User: I have a 90-residue minibinder designed against a bacterial HigB family toxin, from a type II toxin-antitoxin system.

Target: MKVISKKPLKEFWLKNPETESQLKSWFKEVSKATWESPADIKQDYTKASILKGGRVVFNICGNRYRLIVEINFMRQWVFIRFIGTHKDYDKLDAQTI

Starting design: DVDIDEDDLDVYYILHQILLSVADLLAASGESDTAASVAAAFDRLVAENPDARKLVQKYMKLKGVSEATAKKIVIKLYARLNNDDDDDDD

The two are predicted to dock like this:
Amino acid sequence: MKVISKKPLKEFWLKNPETESQLKSWFKEVSKATWESPADIKQDYTKASILKGGRVVFNICGNRYRLIVEINFMRQWVFIRFIGTHKDYDKLDAQTI
Amino acid sequence: DVDIDEDDLDVYYILHQILLSVADLLAASGESDTAASVAAAFDRLVAENPDARKLVQKYMKLKGVSEATAKKIVIKLYARLNNDDDDDDD
């Protein structure tokens, strides 16, 4: 899949160094993945939350951080919508941001 | 010479919504994903799709760029998405 873009992840892990390893691994794994449905995502990331409209919430560093993406399966595109702490995540609606 | 590396996720999300609208139009018309087809689809969306026009205008205002510059950015980013070779991995 094509992840759009790596830059927000890099900027986040520069400010939050404990996230660097898992965000790099996530980017590499998703870049190689060929997910065609939410079920394929749950196979690789069993704790991911599947939302409507191709949105998925990943846990980073256990439950400390959240990564929200929007996926277009036909195009194999993954758009990064949010990366932040679980505290910041709790203030937003992952479905509507 | 156009900069397609965005660090503002809200601005980048507007770009990705524009990209999806272009892709949907090209798929519906059976057009290939060439730079010329992307440019034409962009122009059709701005002319004919109020939601896409509003997204393009919002992007232009936030970045302080012309419609022509926004179109070049969309063409370049669309081409990058269809190419598996990332030119920057550092």

How does it sit?

Advisor: The structures and effects described here are all computer predictions, not measurements. The binder's first helix lies across the target's strands, with Tyr12, His16, Leu19 and Leu20 against a surface that includes target Ile4, Trp77 and Phe79. Binder Tyr13 hydrogen-bonds to target Arg55 and Glu70, and binder Asp10 pairs with target Arg81. From the fourth helix, Tyr78 and Leu81 also reach target Trp77.

User: Taking each step from the best design so far, what do p.Ala27Gln and p.Asp89Tyr do to the binder?

Advisor: Ala27 only grazes target Arg75, and Asp89 target Lys6. The pair ranks far worse and leaves no reliable pose. Such light contacts don't explain the loss.

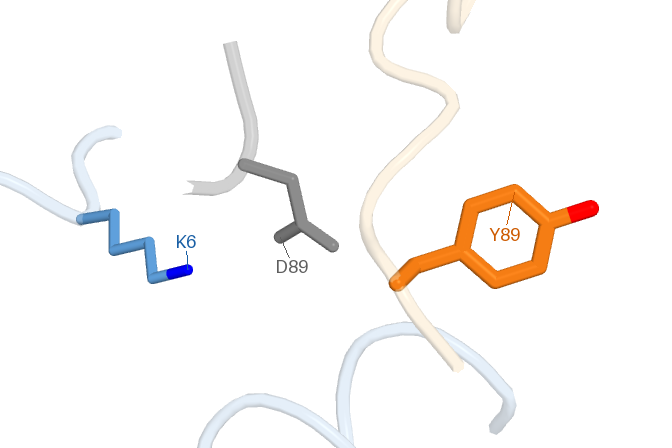
The p.Asp89Tyr edit near target Lys6, overlaid on the earlier pose, with the old side chain gray, the new one orange and target residues blue. These views use one predicted model apiece and draw its polar contacts as dashes; the description keeps to bonds found in a majority of the models.

User: What about p.Leu20Met with p.Asp84Glu?

Advisor: Leu20 rests on target Asn72, Trp77 and Phe79, while Asp84 brushes target Lys2. The predicted effect is negative, and the pose becomes uncertain. Flexible methionine may fit less snugly, though either edit could be responsible.

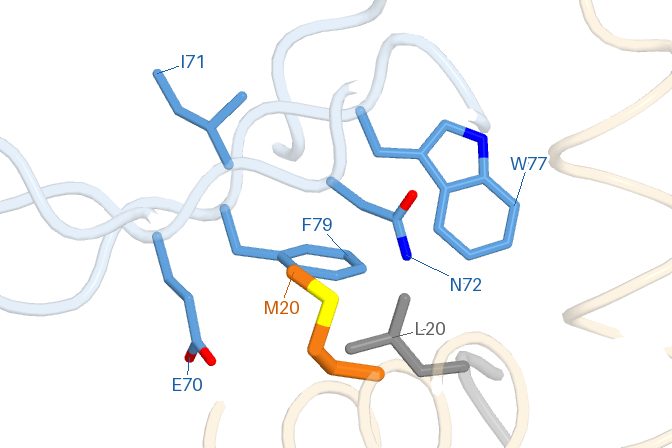
The p.Leu20Met edit with target Asn72, Trp77 and Phe79.

User: And p.Tyr12Arg with p.Ala23Ser?

Advisor: Tyr12 lies against target Ile4 and Ser5. Ala23 touches target Arg75 and Trp77, with a backbone hydrogen bond to the arginine. This ranks worse, with no dependable pose. Trading an aromatic ring for a charge beside Ile4 is one possible cause.

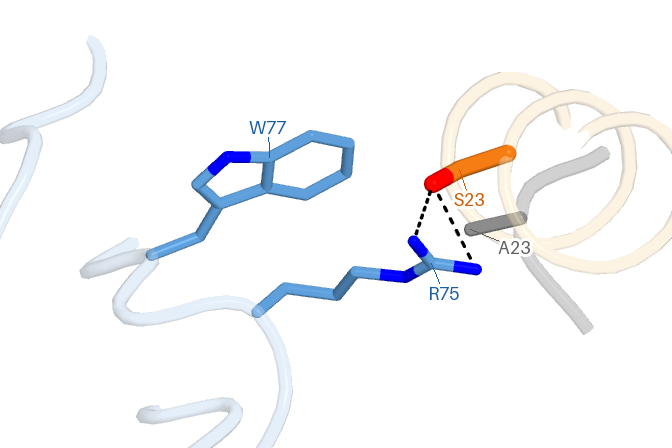
The p.Ala23Ser edit with target Arg75 and Trp77.

User: How do p.Glu6Lys and p.Tyr78Lys fare?

Advisor: Glu6 skims target Lys7 and Pro8, and Tyr78 leans on target Trp77. The combination is computed to be unfavorable, and its placement is unclear. Added positive charge may suit this lysine- and arginine-rich face poorly.

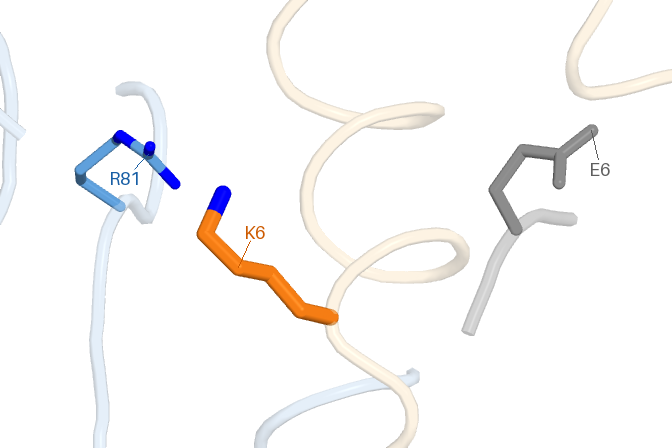
The p.Glu6Lys edit with target Arg81, overlaid on the earlier pose.

User: What does p.Asp86Pro do?

Advisor: Asp86 forms a salt bridge with target Lys2. The rank hardly moves, and the edit is not kept. Proline makes no lasting contact, so that bridge seems dispensable.

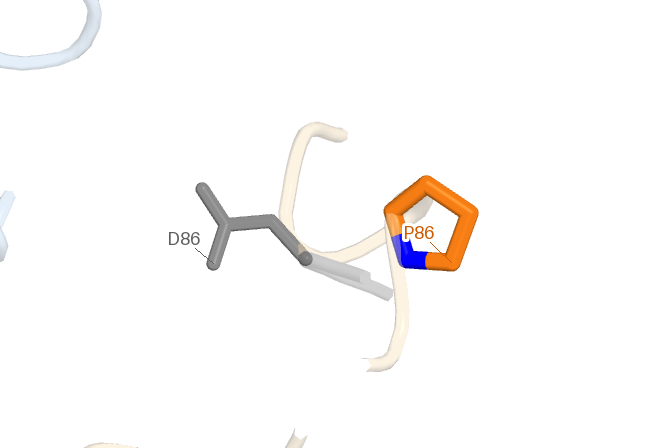
The p.Asp86Pro edit, with the old binder overlaid on the new pose.

User: And p.Leu19Asn with p.Leu81Lys?

Advisor: Both leucines touch target Trp77, and Leu81 also meets target Ile4. The pair is predicted to weaken binding, and no trustworthy pose emerges. Polar side chains probably cover this hydrophobic patch poorly.

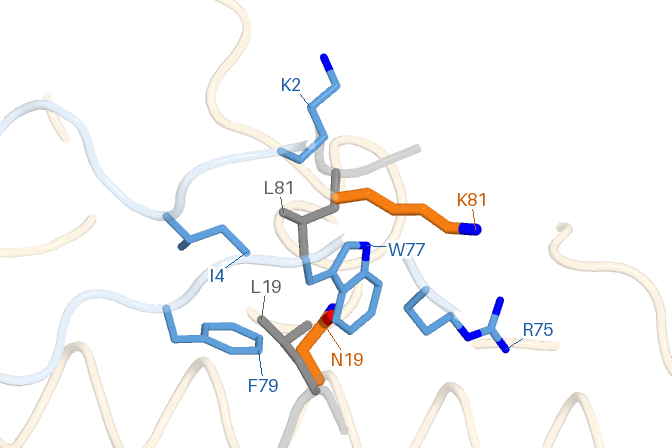
The p.Leu19Asn and p.Leu81Lys edits near target Ile4 and Trp77, overlaid on the earlier pose.

User: What about p.His16Phe, p.Ala23Ser and p.Lys61Arg together?

Advisor: His16 sits on target Glu70 and Phe79, Ala23 on target Arg75 and Trp77, and Lys61 has no regular contact. This ranks better and becomes the best design so far. Phe16 reaches target Ile4 and Trp77 as well as the histidine's partners, Ser23 hydrogen-bonds to target Arg75, and Arg61 stays uninvolved. Fuller hydrophobic packing is a plausible reason, but no edit is isolated.

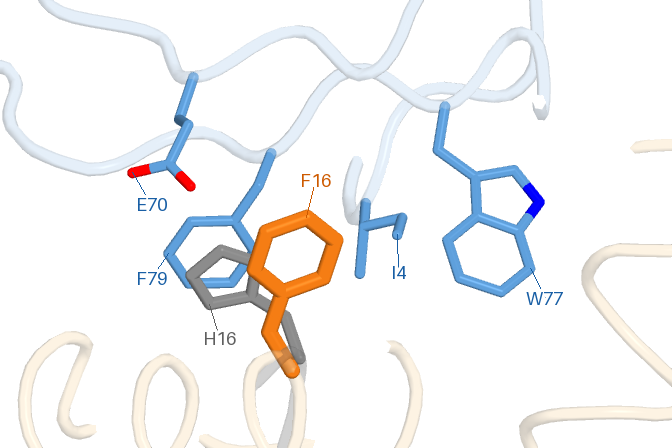
The p.His16Phe edit with target Ile4, Glu70, Trp77 and Phe79.

User: What does p.Gln17Lys do on that background?

Advisor: Gln17 has no stable partner on the target. The predicted effect is positive, so the edit carries forward. Lys17 forms a salt bridge with target Glu70, and a positive charge near that acid probably helps.

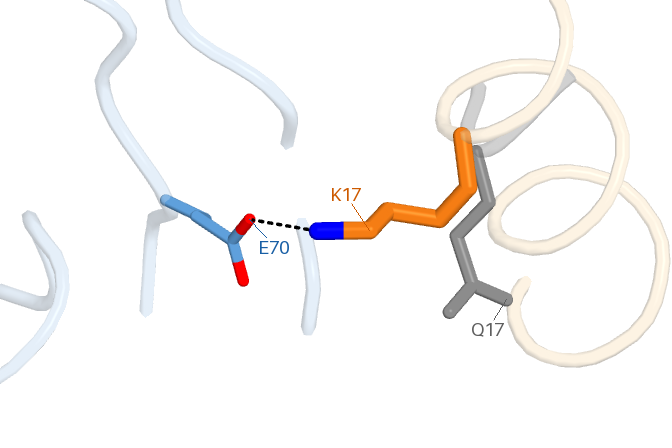
The p.Gln17Lys edit with target Glu70.

User: And p.Tyr12Trp?

Advisor: Tyr12 now rests on target Ile4 and Phe79. The variant ranks worse. Tryptophan touches the same residues, so the contacts don't explain it; the larger ring may fit awkwardly.

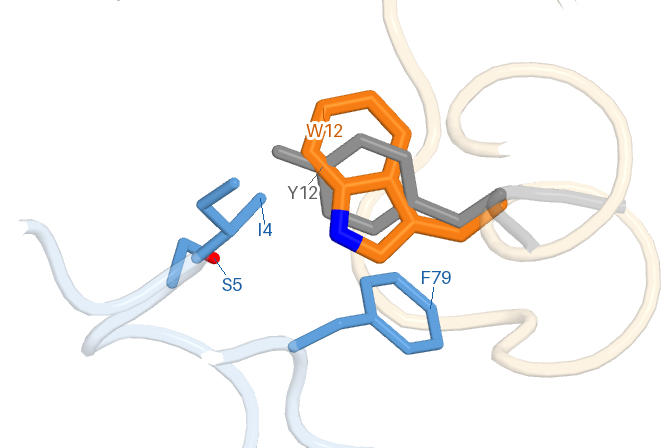
The p.Tyr12Trp edit with target Ile4, Ser5 and Phe79.

User: How about p.Tyr12Arg, p.Ala27Lys and p.Asp84Ile?

Advisor: Of the old residues, only Tyr12 holds steady contacts, with target Ile4 and Phe79. The set is computed to be unfavorable. Arg12 hydrogen-bonds to target Ser5 but leaves Ile4, while Lys27 reaches target Met74 and Ile84 target Lys2. These gains may not offset the lost packing, which includes binder Leu19 on target Trp77.

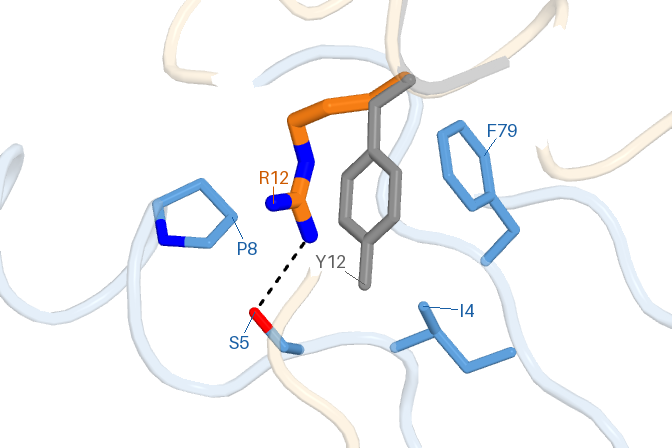
The p.Tyr12Arg edit with target Ile4, Ser5, Pro8 and Phe79.

User: What if p.Tyr12Trp comes with p.Phe16Ala?

Advisor: Both old rings cover target Ile4 and Phe79, and Phe16 also covers target Trp77. This ranks far worse. Trp12 lies on target Ile4 and Ser5, and Ala16 retains only Phe79. The drop exceeds that of p.Tyr12Trp alone, suggesting that the ring at 16 fills important space.

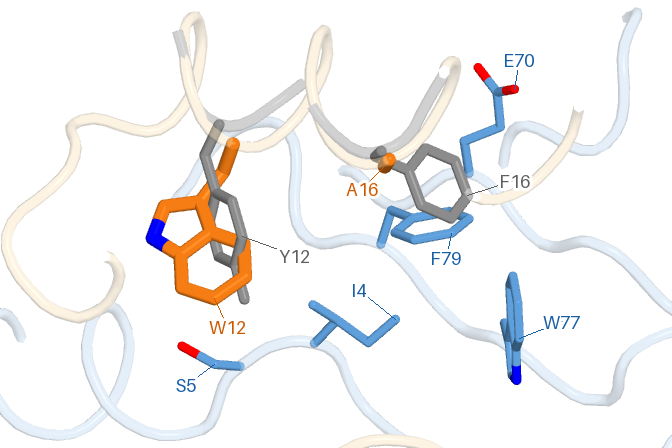
The p.Tyr12Trp and p.Phe16Ala edits with target Ile4, Trp77 and Phe79.

User: And p.Asp10Phe with p.Tyr12Leu?

Advisor: Asp10 pairs with target Arg81, and Tyr12 spans target Ile4 and Phe79. The predicted effect is strongly negative. Phe10 finds no steady partner, and Leu12 keeps only Phe79. Losing the salt bridge, the Ile4 packing or both could account for it.

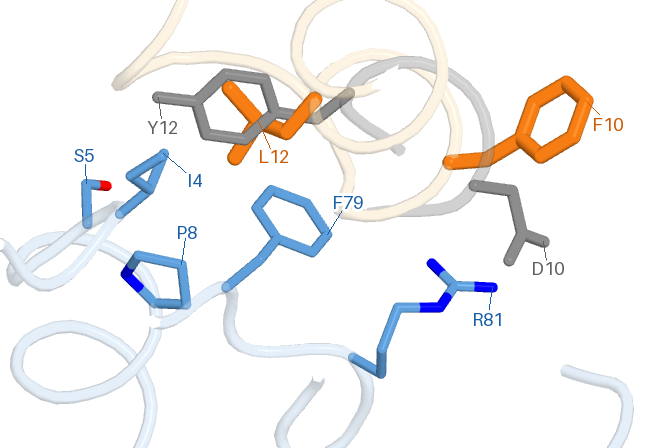
The p.Asp10Phe and p.Tyr12Leu edits with target Ile4, Phe79 and Arg81.

User: What about p.Leu9Met, p.Lys17Arg and p.Asp85Lys?

Advisor: Leu9 touches target Pro8, Lys17 pairs with target Glu70, and Asp85 grazes target Lys2. Together they are predicted to weaken binding. Met9 shifts to target Arg81, the other new residues make no lasting contact, and binder Asp7 loses a salt bridge to target Lys7. The cause can't be pinned on one edit.

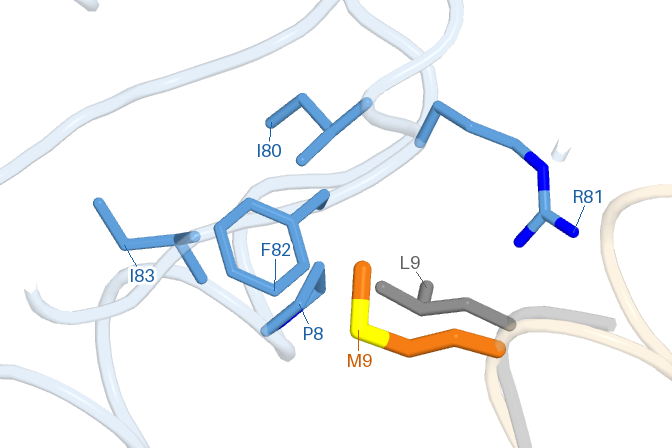
The p.Leu9Met edit with target Pro8, Ile80, Arg81 and Phe82.

User: What does p.Asp33Glu do?

Advisor: Asp33 just reaches target Arg75. The predicted effect is about neutral, so the aspartate stays. Glu33 forms a salt bridge with that arginine, but binder Tyr78 loses a hydrogen bond to it, perhaps an even trade.

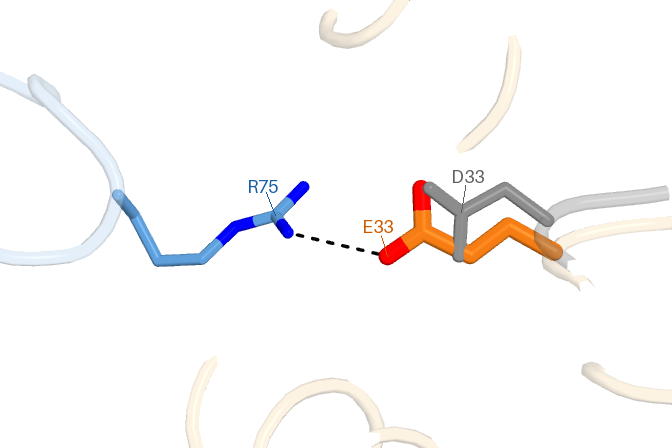
The p.Asp33Glu edit with target Arg75.

User: And p.Lys17Arg alone?

Advisor: Lys17 bridges to target Glu70. The variant ranks about the same, and lysine stays. Arg17 makes no steady contact, so nearby positive charge may matter more than a fixed salt bridge.

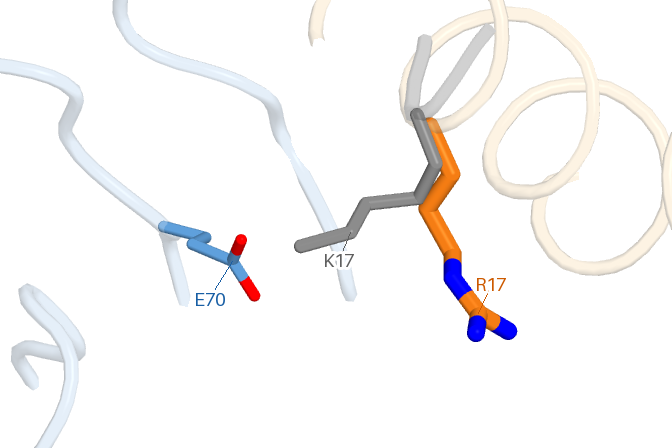
The p.Lys17Arg edit with target Glu70.

User: How does p.Tyr12His fare?

Advisor: It replaces the ring lying on target Ile4 and Phe79, and is computed to be unfavorable. His12 keeps Phe79 but misses Ile4, perhaps because it is smaller and more polar.

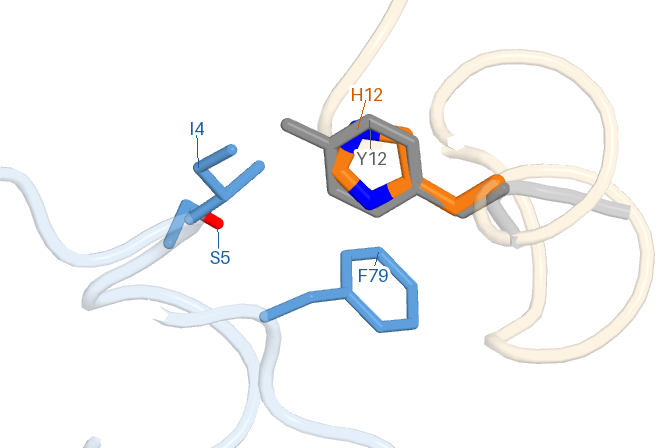
The p.Tyr12His edit with target Ile4, Ser5 and Phe79.

User: What about p.Leu9Asn?

Advisor: Leu9 rests on target Pro8. The edit is predicted to strengthen binding and joins the best design so far. Asn9 lies against target Phe79 and Arg81, hydrogen-bonding to Arg81 and to the backbone of target Ile80. Its amide likely satisfies polar groups on this strand that leucine cannot.

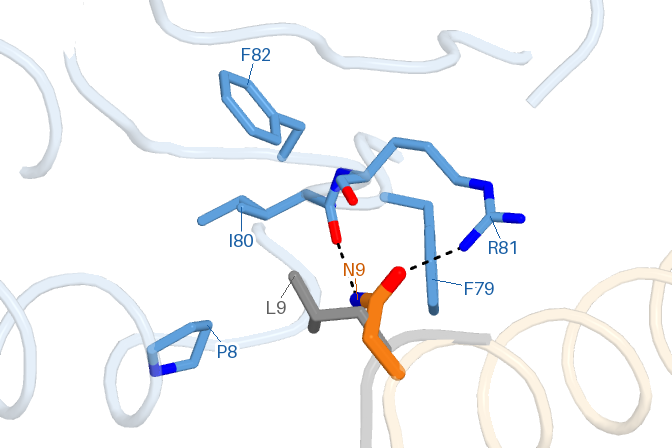
The p.Leu9Asn edit with target Pro8, Phe79, Ile80 and Arg81.

User: And p.Asp3Glu with p.Tyr78Phe?

Advisor: Asp3 has no regular contact, and Tyr78 leans on target Trp77. The pair ranks better, and both edits are kept. Glu3 remains uninvolved, while Phe78 packs against target Arg75 as well as Trp77. Dropping the hydroxyl may let the ring settle better, though that edit isn't tested alone.

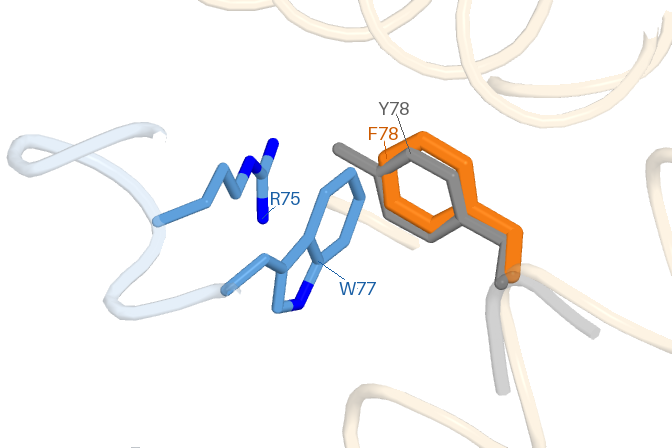
The p.Tyr78Phe edit with target Arg75 and Trp77.

User: What does p.Gln57Glu do?

Advisor: Gln57, in the binder's third helix, has no steady target contact. The rank is essentially unchanged, and the edit is left out. Glu57 finds no partner either, which probably explains the indifference.

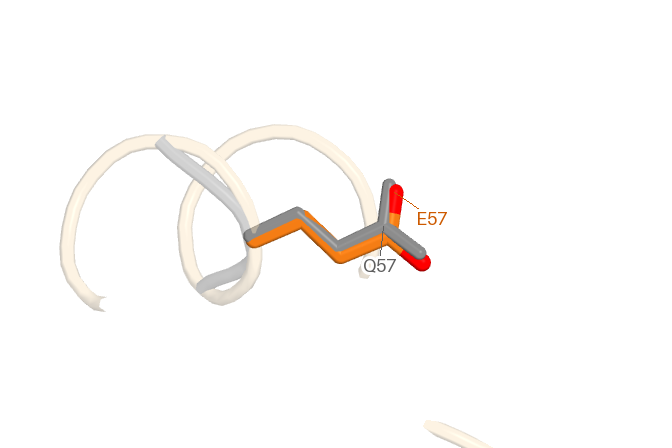
The p.Gln57Glu edit in close-up.

User: Which design is best overall, and what does this target want?

Advisor: The best carries p.Asp3Glu, p.Leu9Asn, p.His16Phe, p.Gln17Lys, p.Ala23Ser, p.Lys61Arg and p.Tyr78Phe. It ranks far better than the start, with a confidently predicted interface.

Final design: DVEIDEDDNDVYYILFKILLSVSDLLAASGESDTAASVAAAFDRLVAENPDARKLVQKYMRLKGVSEATAKKIVIKLFARLNNDDDDDDD

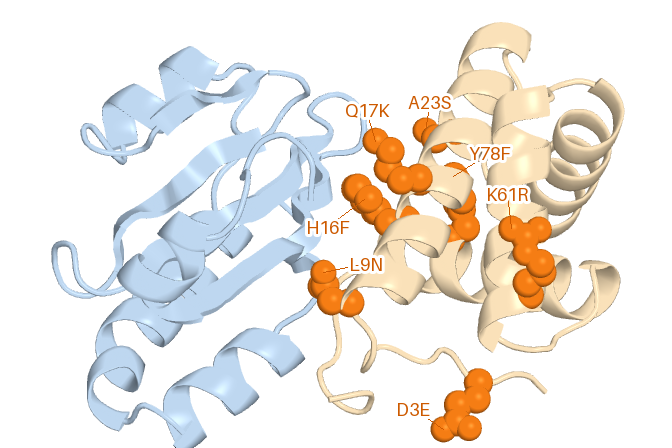
The final complex, with the target pale blue, the binder pale orange and side chains that differ from the start as orange spheres.

The predictions favor a hydrophobic center over target Ile4, Trp77 and Phe79, built from binder Tyr12, Phe16 and Phe78 with leucines at 19, 20 and 81. Around it they favor matched polar groups: binder Asn9 for the target's Ile80 backbone and Arg81, Asp10 for Arg81, Tyr13 for Arg55 and Glu70, a positive residue at 17 near Glu70, and Ser23 for Arg75. Support is most direct at binder positions 9, 12 and 17, where single edits shift the ranking; the rest relies on combined edits or modelled contacts.

They disfavor replacing binder Tyr12, since every variant that does so ranks worse. Shrinking Phe16, removing the acid at 10 and putting polar residues against target Trp77 also look costly, though each appears only in combination. Peripheral salt bridges, such as those from binder positions 33 and 86, seem to offer little.